The target is a bacterial anti-sigma factor antagonist, and the site is a largely helical patch on its surface.

Target sequence: MEIASEKEKDWVVVSVTGRIDAVTAPEFEKALAEQVARGEKNFLLNFIGLDYISSAGLRSILATAQKLKPGGGKMIFSGLRGTVRDIFQISGFATMFKIFDTREDALK

Starting design, a 69-residue minibinder: GKLTEEEFLENLIIVAFYANEYYLKKKGKKISKEDVEKLKKMKKEDTSKRLRKFLAKYIKSLEEQGLVQ

Structure prediction before any mutation:
Amino acid sequence: MEIASEKEKDWVVVSVTGRIDAVTAPEFEKALAEQVARGEKNFLLNFIGLDYISSAGLRSILATAQKLKPGGGKMIFSGLRGTVRDIFQISGFATMFKIFDTREDALK
Amino acid sequence: GKLTEEEFLENLIIVAFYANEYYLKKKGKKISKEDVEKLKKMKKEDTSKRLRKFLAKYIKSLEEQGLVQ
């Protein structure tokens, strides 16, 4: 799993490549927590390179989203494909979060 | 509260699944058999014991209600 973070406009764009599973979910959650600790409030999770997400990954997303709520922060997603897109649909996450086809559409 | 953070977050996941079931019913939509197989894979590979039990019950409920196609 590879994670890259960059700032674009008022958003931190967190791009994940590979898998978020029980082994890698702690690293993913830590990367998000570091951005929260730096004061970032608006998160775009760019999953174009993500091939799989486990329940541990879904928990990490919720944990971070809950930390952002008191400050009015936002979490949105782009590039959901294949199994990851289907997991978001069937888990109900697609009804909880704004999801965009591309990073560019998310940041307009 | 009295729940651990992990239990609380798992409860939110469960609520999200039930929200999707409500959406399917409201919109007259169904979940594909391929998507059910993805739930079964999630249940098998890396889901907590509590979430595995929930997913087994949830999948069975969807099938019994005719929400799988």

One target helix presents Ser55, Leu58, Arg59, Leu62, Ala63 and Gln66. A neighbouring stretch adds Asp86, Ile87, Ile90, Ser91 and Phe93, and a loop supplies Tyr52. The binder meets this mix of nonpolar and polar groups with its first two helices and adjoining loops.

Structures and outcomes alike are computed predictions, unconfirmed by experiment. Each step modifies the current lead, the best design so far, and is judged against it; substitutions carry forward only when the variant takes the lead.

## Step 1: Positions 10 and 20

What do Glu10→Arg and Asn20→Arg do in the binder's first helix?

Result: The pair is predicted to be deleterious. Glu10 forms a salt bridge with target Arg59, while Asn20 only grazes the target around Ile90. The variant has no reliable placement. Repulsion between Arg10 and target Arg59 is plausible, but neither substitution is tested alone.

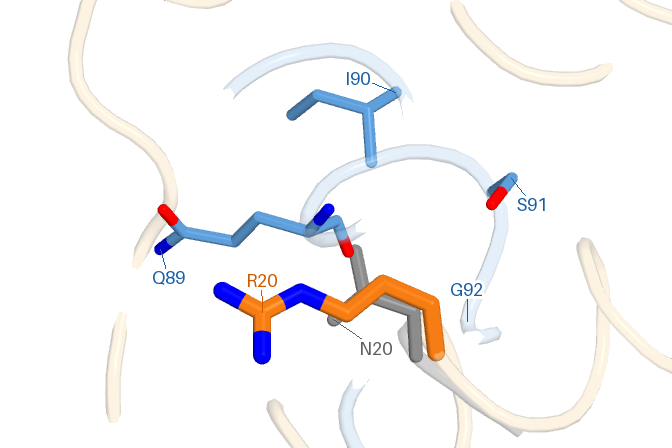
Asn20→Arg near target Gln89, Ile90, Ser91 and Gly92, with the old side chain gray, the new one orange and target residues blue. Here and below, any dashes link polar atoms that lie close in one sampled model; the discussion ignores those that don't recur across predictions.

## Step 2: Positions 5 and 8

How does the binder fare with Glu5→Val and Phe8→Gln, early in that helix?

Result: It scores below the current lead. Glu5 has no lasting contact and Phe8 merely brushes target Gln66, yet the variant's placement is uncertain. Such sparse contacts do not explain the loss.

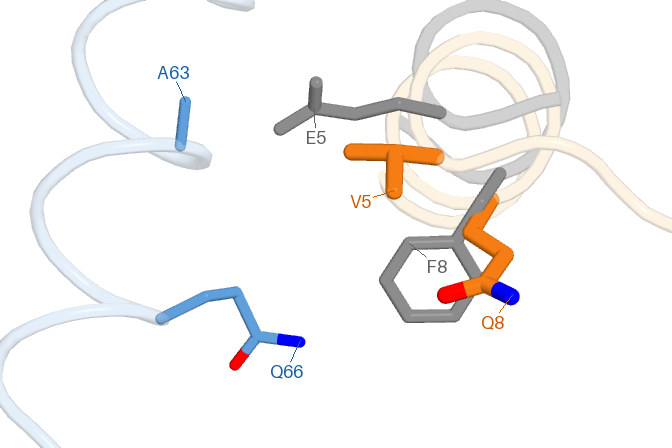
Phe8→Gln and Glu5→Val, with target Ala63 and Gln66.

## Step 3: Position 13

What follows from Ile13→Gln, midway along the first helix?

Result: Predicted affinity decreases. Ile13 rests against target Arg59, and no dependable complex emerges with glutamine. Arginine has a hydrocarbon stem beneath its charged tip, which may suit a nonpolar neighbour better than an amide.

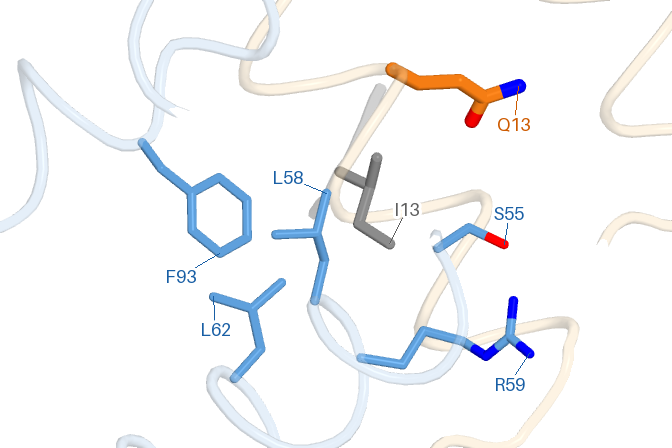
Ile13→Gln overlaid on the earlier pose, with target Leu58, Arg59, Leu62 and Phe93.

## Step 4: Position 9

One helical turn earlier, what does Leu9→Lys do?

Result: It is predicted to be damaging. Leu9 nestles against target Arg59, Leu62 and Ala63, whereas the lysine variant cannot be placed reliably. Burying a positive charge beside nonpolar residues and an arginine is probably costly.

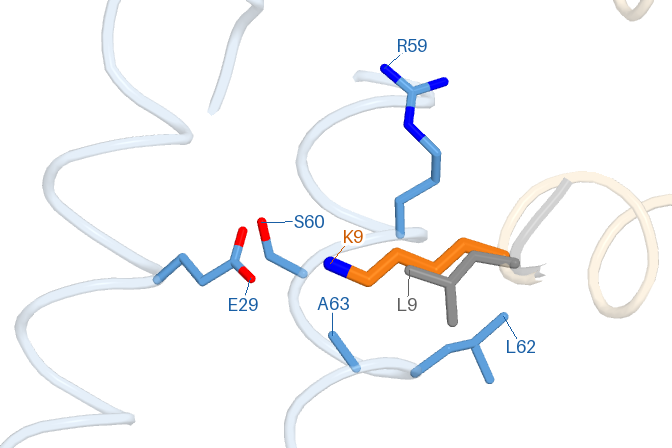
Leu9→Lys overlaid on the earlier pose, with target Arg59, Leu62 and Ala63.

## Step 5: Positions 6 and 13

What if Glu6→Asp and Ile13→Ser shorten two side chains of the first helix?

Result: Predicted affinity is lower. Glu6 skims target Arg59 and Ile13 lies against it; the variant's contacts are uncertain. As in step 3, a polar residue at position 13 may be responsible, though Asp6 could contribute.

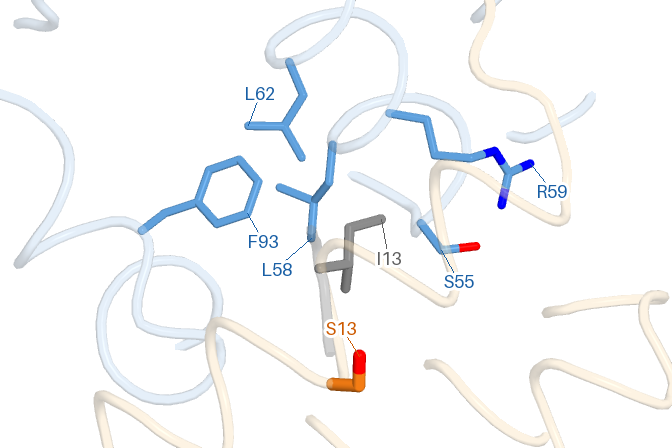
Ile13→Ser overlaid on the earlier pose, with target Leu58, Arg59, Leu62 and Phe93.

## Step 6: Positions 14 and 18

How does the first helix respond to two positive charges, Ile14→Lys and Tyr18→Arg?

Result: The pair is predicted to be strongly beneficial, and the variant becomes the current lead. Neither position holds a steady target contact before or after, although binder Lys38 now reaches target Thr83. Direct contacts do not explain the gain. Charged residues may suit these positions within the binder's own fold, but the two effects cannot be separated.

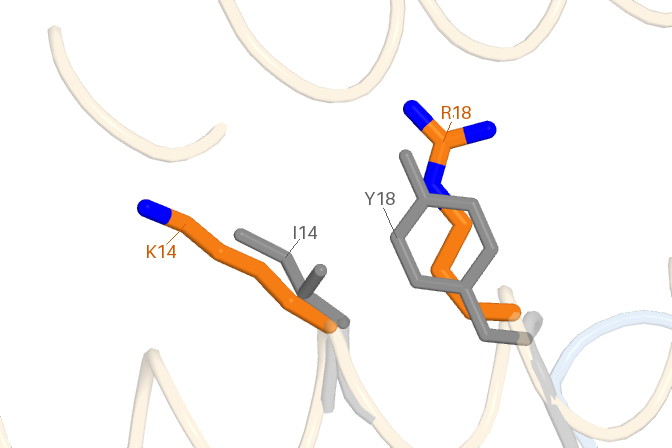
Ile14→Lys and Tyr18→Arg, with no target residue near enough to draw.

## Step 7: Positions 17 and 20

What comes of Phe17→Gly with Asn20→Leu, both in the first helix?

Result: The variant scores far below the current lead. Phe17 lies against target Ile90 and Ser91 and shares a backbone hydrogen bond with Ser91. In this lead, Asn20 touches target Ile90 and hydrogen-bonds to its backbone. Removing both ring and amide leaves no trustworthy pose, and either loss could matter.

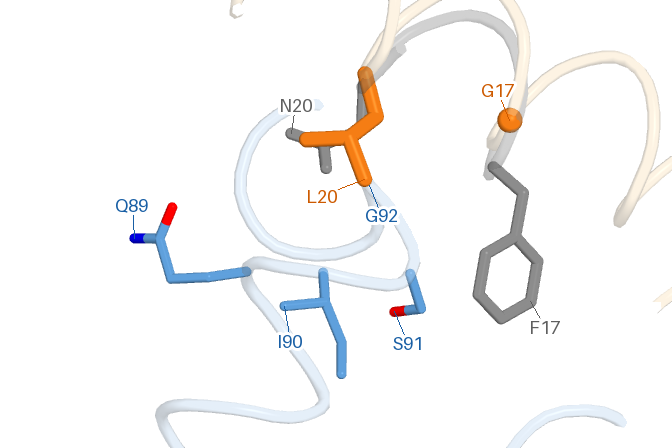
Asn20→Leu and Phe17→Gly overlaid on the earlier pose, with target Gln89, Ile90, Ser91 and Gly92.

## Step 8: Position 46

In the loop after the binder's second helix, what does Asp46→Glu do?

Result: Predicted affinity increases, and Glu46 joins the current lead. Both acids hydrogen-bond to target Ser55 and form a salt bridge with target Arg59. The partners are unchanged, so glutamate's extra methylene may simply reach them with less strain.

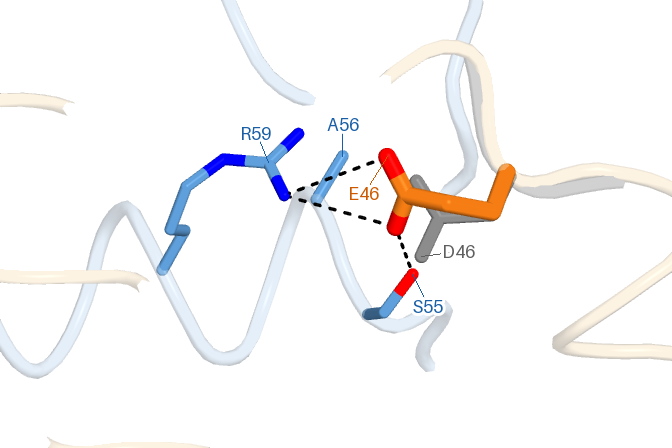
Asp46→Glu, with target Ser55, Ala56 and Arg59.

## Step 9: Position 17

What does Phe17→Gly do on its own?

Result: It is predicted to be severely damaging. Without the ring that covers target Ile90 and Ser91, the binder has no reliable placement. Glycine can still make backbone hydrogen bonds, so lost packing or a more flexible helix is the likelier cause.

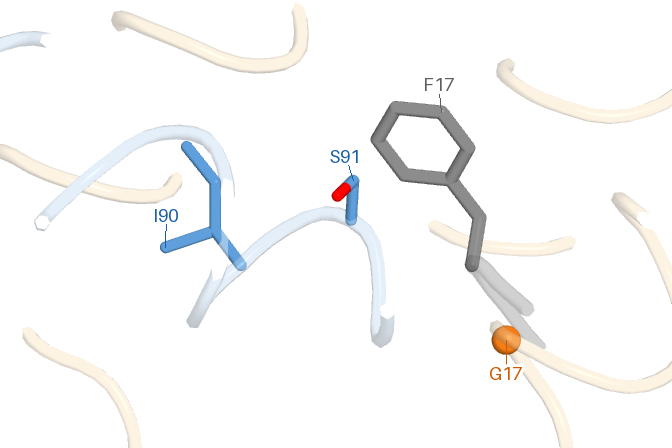
Phe17→Gly, with target Ile90 and Ser91.

## Step 10: Position 9

How does Leu9→Met, an exchange of nonpolar residues in the first helix, turn out?

Result: It scores below the current lead. Methionine keeps leucine's contacts with target Leu62 and Ala63 and adds Gln66, while binder Ile13 gains target Leu58. More contacts need not mean a better fit: branched leucine may match this surface better than flexible methionine.

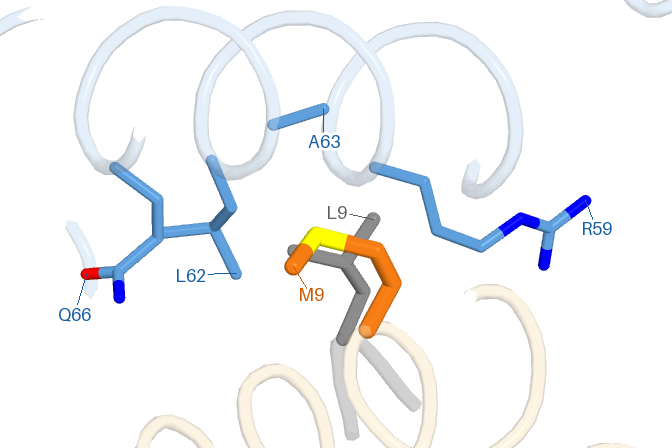
Leu9→Met, with target Arg59, Leu62, Ala63 and Gln66.

## Step 11: Positions 9 and 17

What happens with Leu9→Ala and Phe17→Leu, on the same helical face?

Result: Predicted affinity is much lower. Ala9 touches target Arg59 instead of Leu62 and Ala63. Leu17 keeps target Ser91 but loses Ile90 and the backbone hydrogen bond. Elsewhere, binder Met42 leaves target Ile87 and binder Glu5 pairs with target Lys67, suggesting that the smaller side chains together let the binder shift.

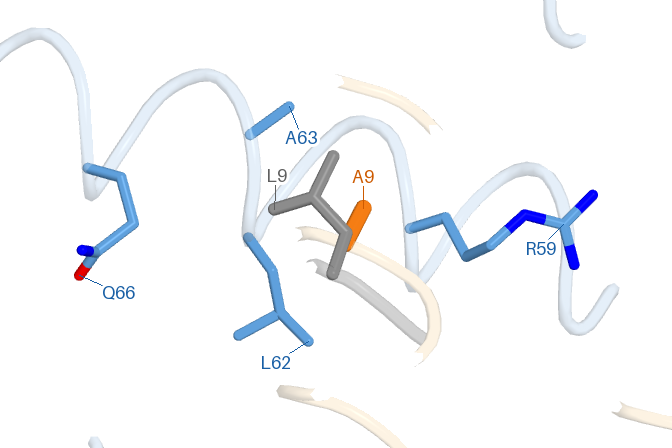
Leu9→Ala, with target Arg59, Leu62, Ala63 and Gln66.

## Step 12: Positions 16 and 46

What is the effect of Ala16→Ser in the first helix with Glu46→Gln in the loop?

Result: The combination is predicted to be deleterious. Ala16 sits against target Gly92 and Phe93; serine keeps Phe93 and hydrogen-bonds to the target backbone at Ser91 and Phe93. Gln46 retains the bond to target Ser55 but loses the Arg59 salt bridge. That loss may outweigh the new bonds, though serine's own effect is unknown.

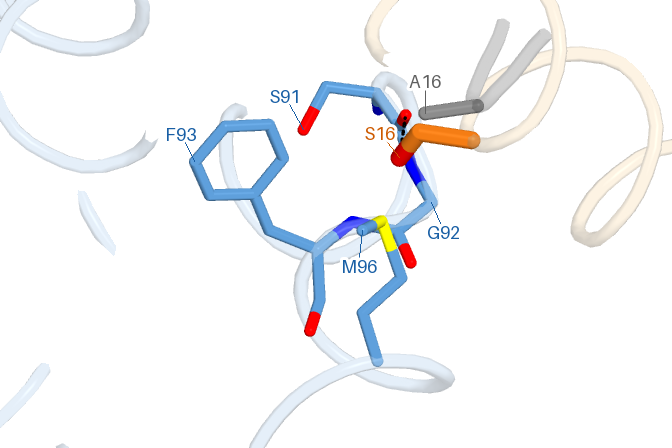
Ala16→Ser, with target Ser91, Gly92, Phe93 and Met96.

## Step 13: Positions 20 and 45

How about Asn20→Gln in the first helix with Glu45→Arg in the second?

Result: Predicted affinity decreases. Gln20 touches target Gly92, giving up asparagine's packing and hydrogen bond at Ile90. Arg45 only grazes target Tyr52, to which Glu45 hydrogen-bonds. Either lost bond could account for the decline.

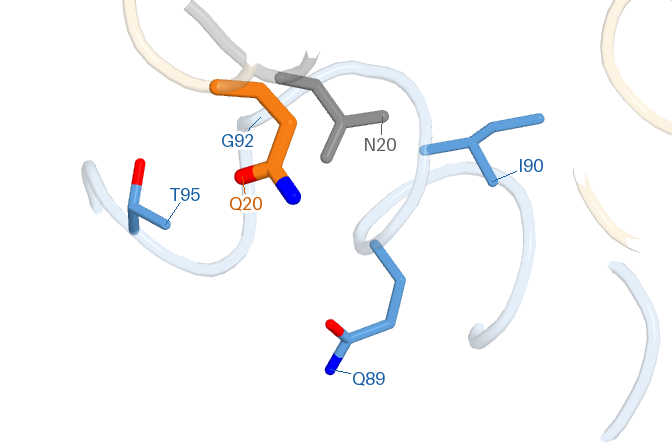
Asn20→Gln, with target Gln89, Ile90, Gly92 and Thr95.

## Step 14: Positions 2 and 51

What do Lys2→Pro, in the binder's opening loop, and Leu51→Ile, in its third helix, bring?

Result: They are predicted to be advantageous together, and both enter the current lead. Position 2 has no steady target contact either way. Leu51 brushes target Arg59, and Ile51 brushes Ser55 as well. Binder Ile13 gains target Leu58, but that also occurs in step 10, so the contacts offer no clear explanation.

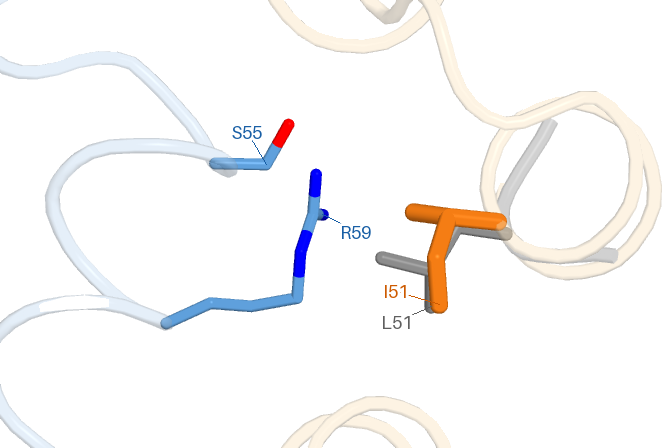
Leu51→Ile, with target Ser55 and Arg59.

## Step 15: Positions 17 and 46

Where do Phe17→Tyr and Glu46→Gln leave the binder?

Result: It scores far below the current lead. Phe17 covers target Ile90 and Ser91, and Glu46 engages target Ser55 and Arg59; the variant yields no dependable pose. Tyrosine's hydroxyl may be hard to accommodate, but the missing charge at position 46 could suffice.

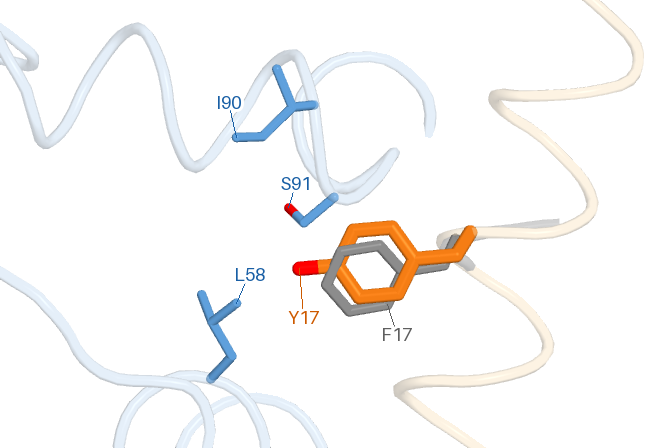
Phe17→Tyr overlaid on the earlier pose, with target Leu58, Ile90 and Ser91.

## Step 16: Positions 9 and 38

What if Leu9→Asn in the first helix accompanies Lys38→Glu in the second?

Result: The pair is predicted to be highly deleterious. Leu9 fits against target Leu62 and Ala63, while Lys38 touches target Thr83 and forms a salt bridge with Asp86. The variant's placement is unresolved. An amide on a nonpolar patch and an acid facing another acid are both plausible penalties.

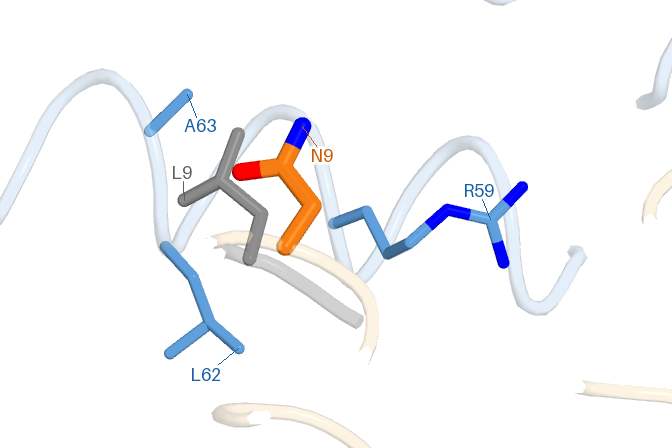
Leu9→Asn overlaid on the earlier pose, with target Arg59, Leu62 and Ala63.

## Step 17: Position 35

What does Asp35→Phe do in the second helix?

Result: Predicted affinity decreases sharply. Asp35 touches target Ile90 and lies near the like-charged Asp86. Phenylalanine removes that apparent repulsion and contacts both, so the local contacts do not explain the drop. Binder Lys41 loses target Tyr52 while binder Glu45 pairs with target Arg19, hinting at a shifted helix.

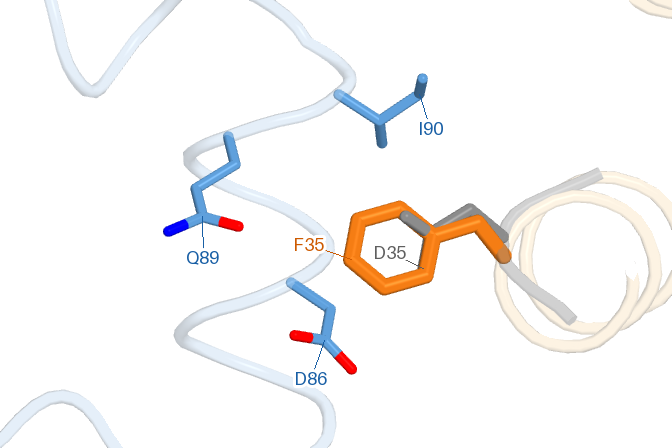
Asp35→Phe, with target Asp86, Gln89 and Ile90.

## Step 18: Position 46

How does the loop substitution Glu46→Gln fare alone?

Result: It is predicted to be very damaging. The hydrogen bond to target Ser55 survives, but the Arg59 salt bridge does not. Binder Glu6 pairs with that arginine instead, while binder Phe8 and Lys41 lose target Gln66 and Tyr52, respectively. Since glutamine nearly matches glutamate in size, the charge probably matters here.

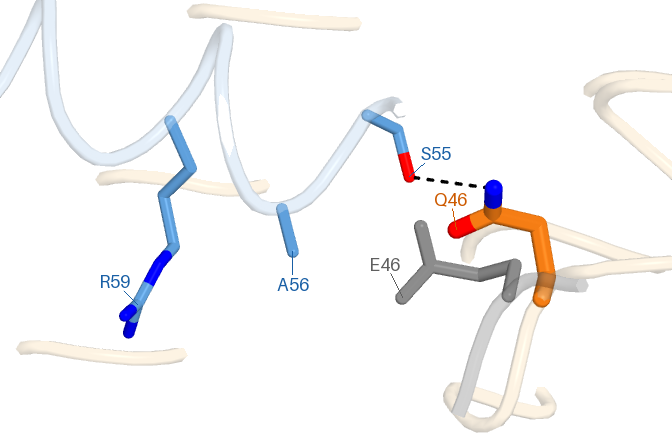
Glu46→Gln, with target Ser55, Ala56 and Arg59.

## Step 19: Positions 17 and 45

What follows from Phe17→Met in the first helix and Glu45→Arg in the second?

Result: Predicted affinity is far lower. Phe17 lies on target Ile90 and Ser91, and Glu45 both touches and hydrogen-bonds to target Tyr52. No reliable complex emerges for the variant. Methionine may be a poor stand-in for a flat ring, but the charge reversal could also be responsible.

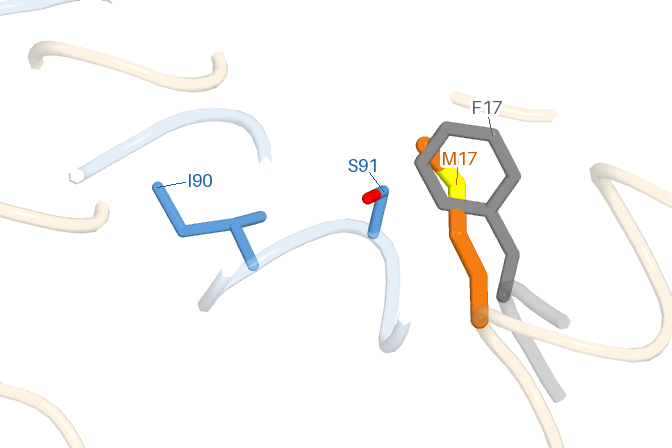
Phe17→Met, with target Ile90 and Ser91.

## The best design and what the target favors

The best design comes from step 14 and scores far above the start. It carries Lys2→Pro, Ile14→Lys, Tyr18→Arg, Asp46→Glu and Leu51→Ile.

Final sequence: GPLTEEEFLENLIKVAFRANEYYLKKKGKKISKEDVEKLKKMKKEETSKRIRKFLAKYIKSLEEQGLVQ

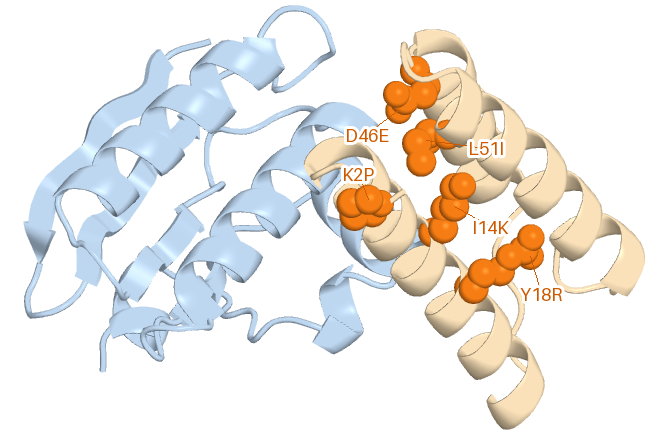
The final complex, with the target pale blue, the binder pale orange and side chains that differ from the start as orange spheres.

The predictions favor a nonpolar face on the binder's first helix: Leu9 against target Leu62 and Ala63, Ile13 against target Leu58 and Arg59, and Phe17 against target Ile90 and Ser91. Single substitutions support all three. They also favor an acid at binder position 46, preferably glutamate, to engage target Ser55 and Arg59.

Evidence from paired substitutions more tentatively favors keeping binder Ala16 on target Phe93, Asn20 at the target's Ile90 backbone, Lys38 beside target Asp86 and Glu45 beside target Tyr52. Positions with little direct contact matter too, since the largest predicted gain comes from Lys14 and Arg18 together.

In the binder, the predictions disfavor polar residues at positions 9 and 13, even methionine at 9, glycine at 17, phenylalanine at 35 and a neutral amide at 46.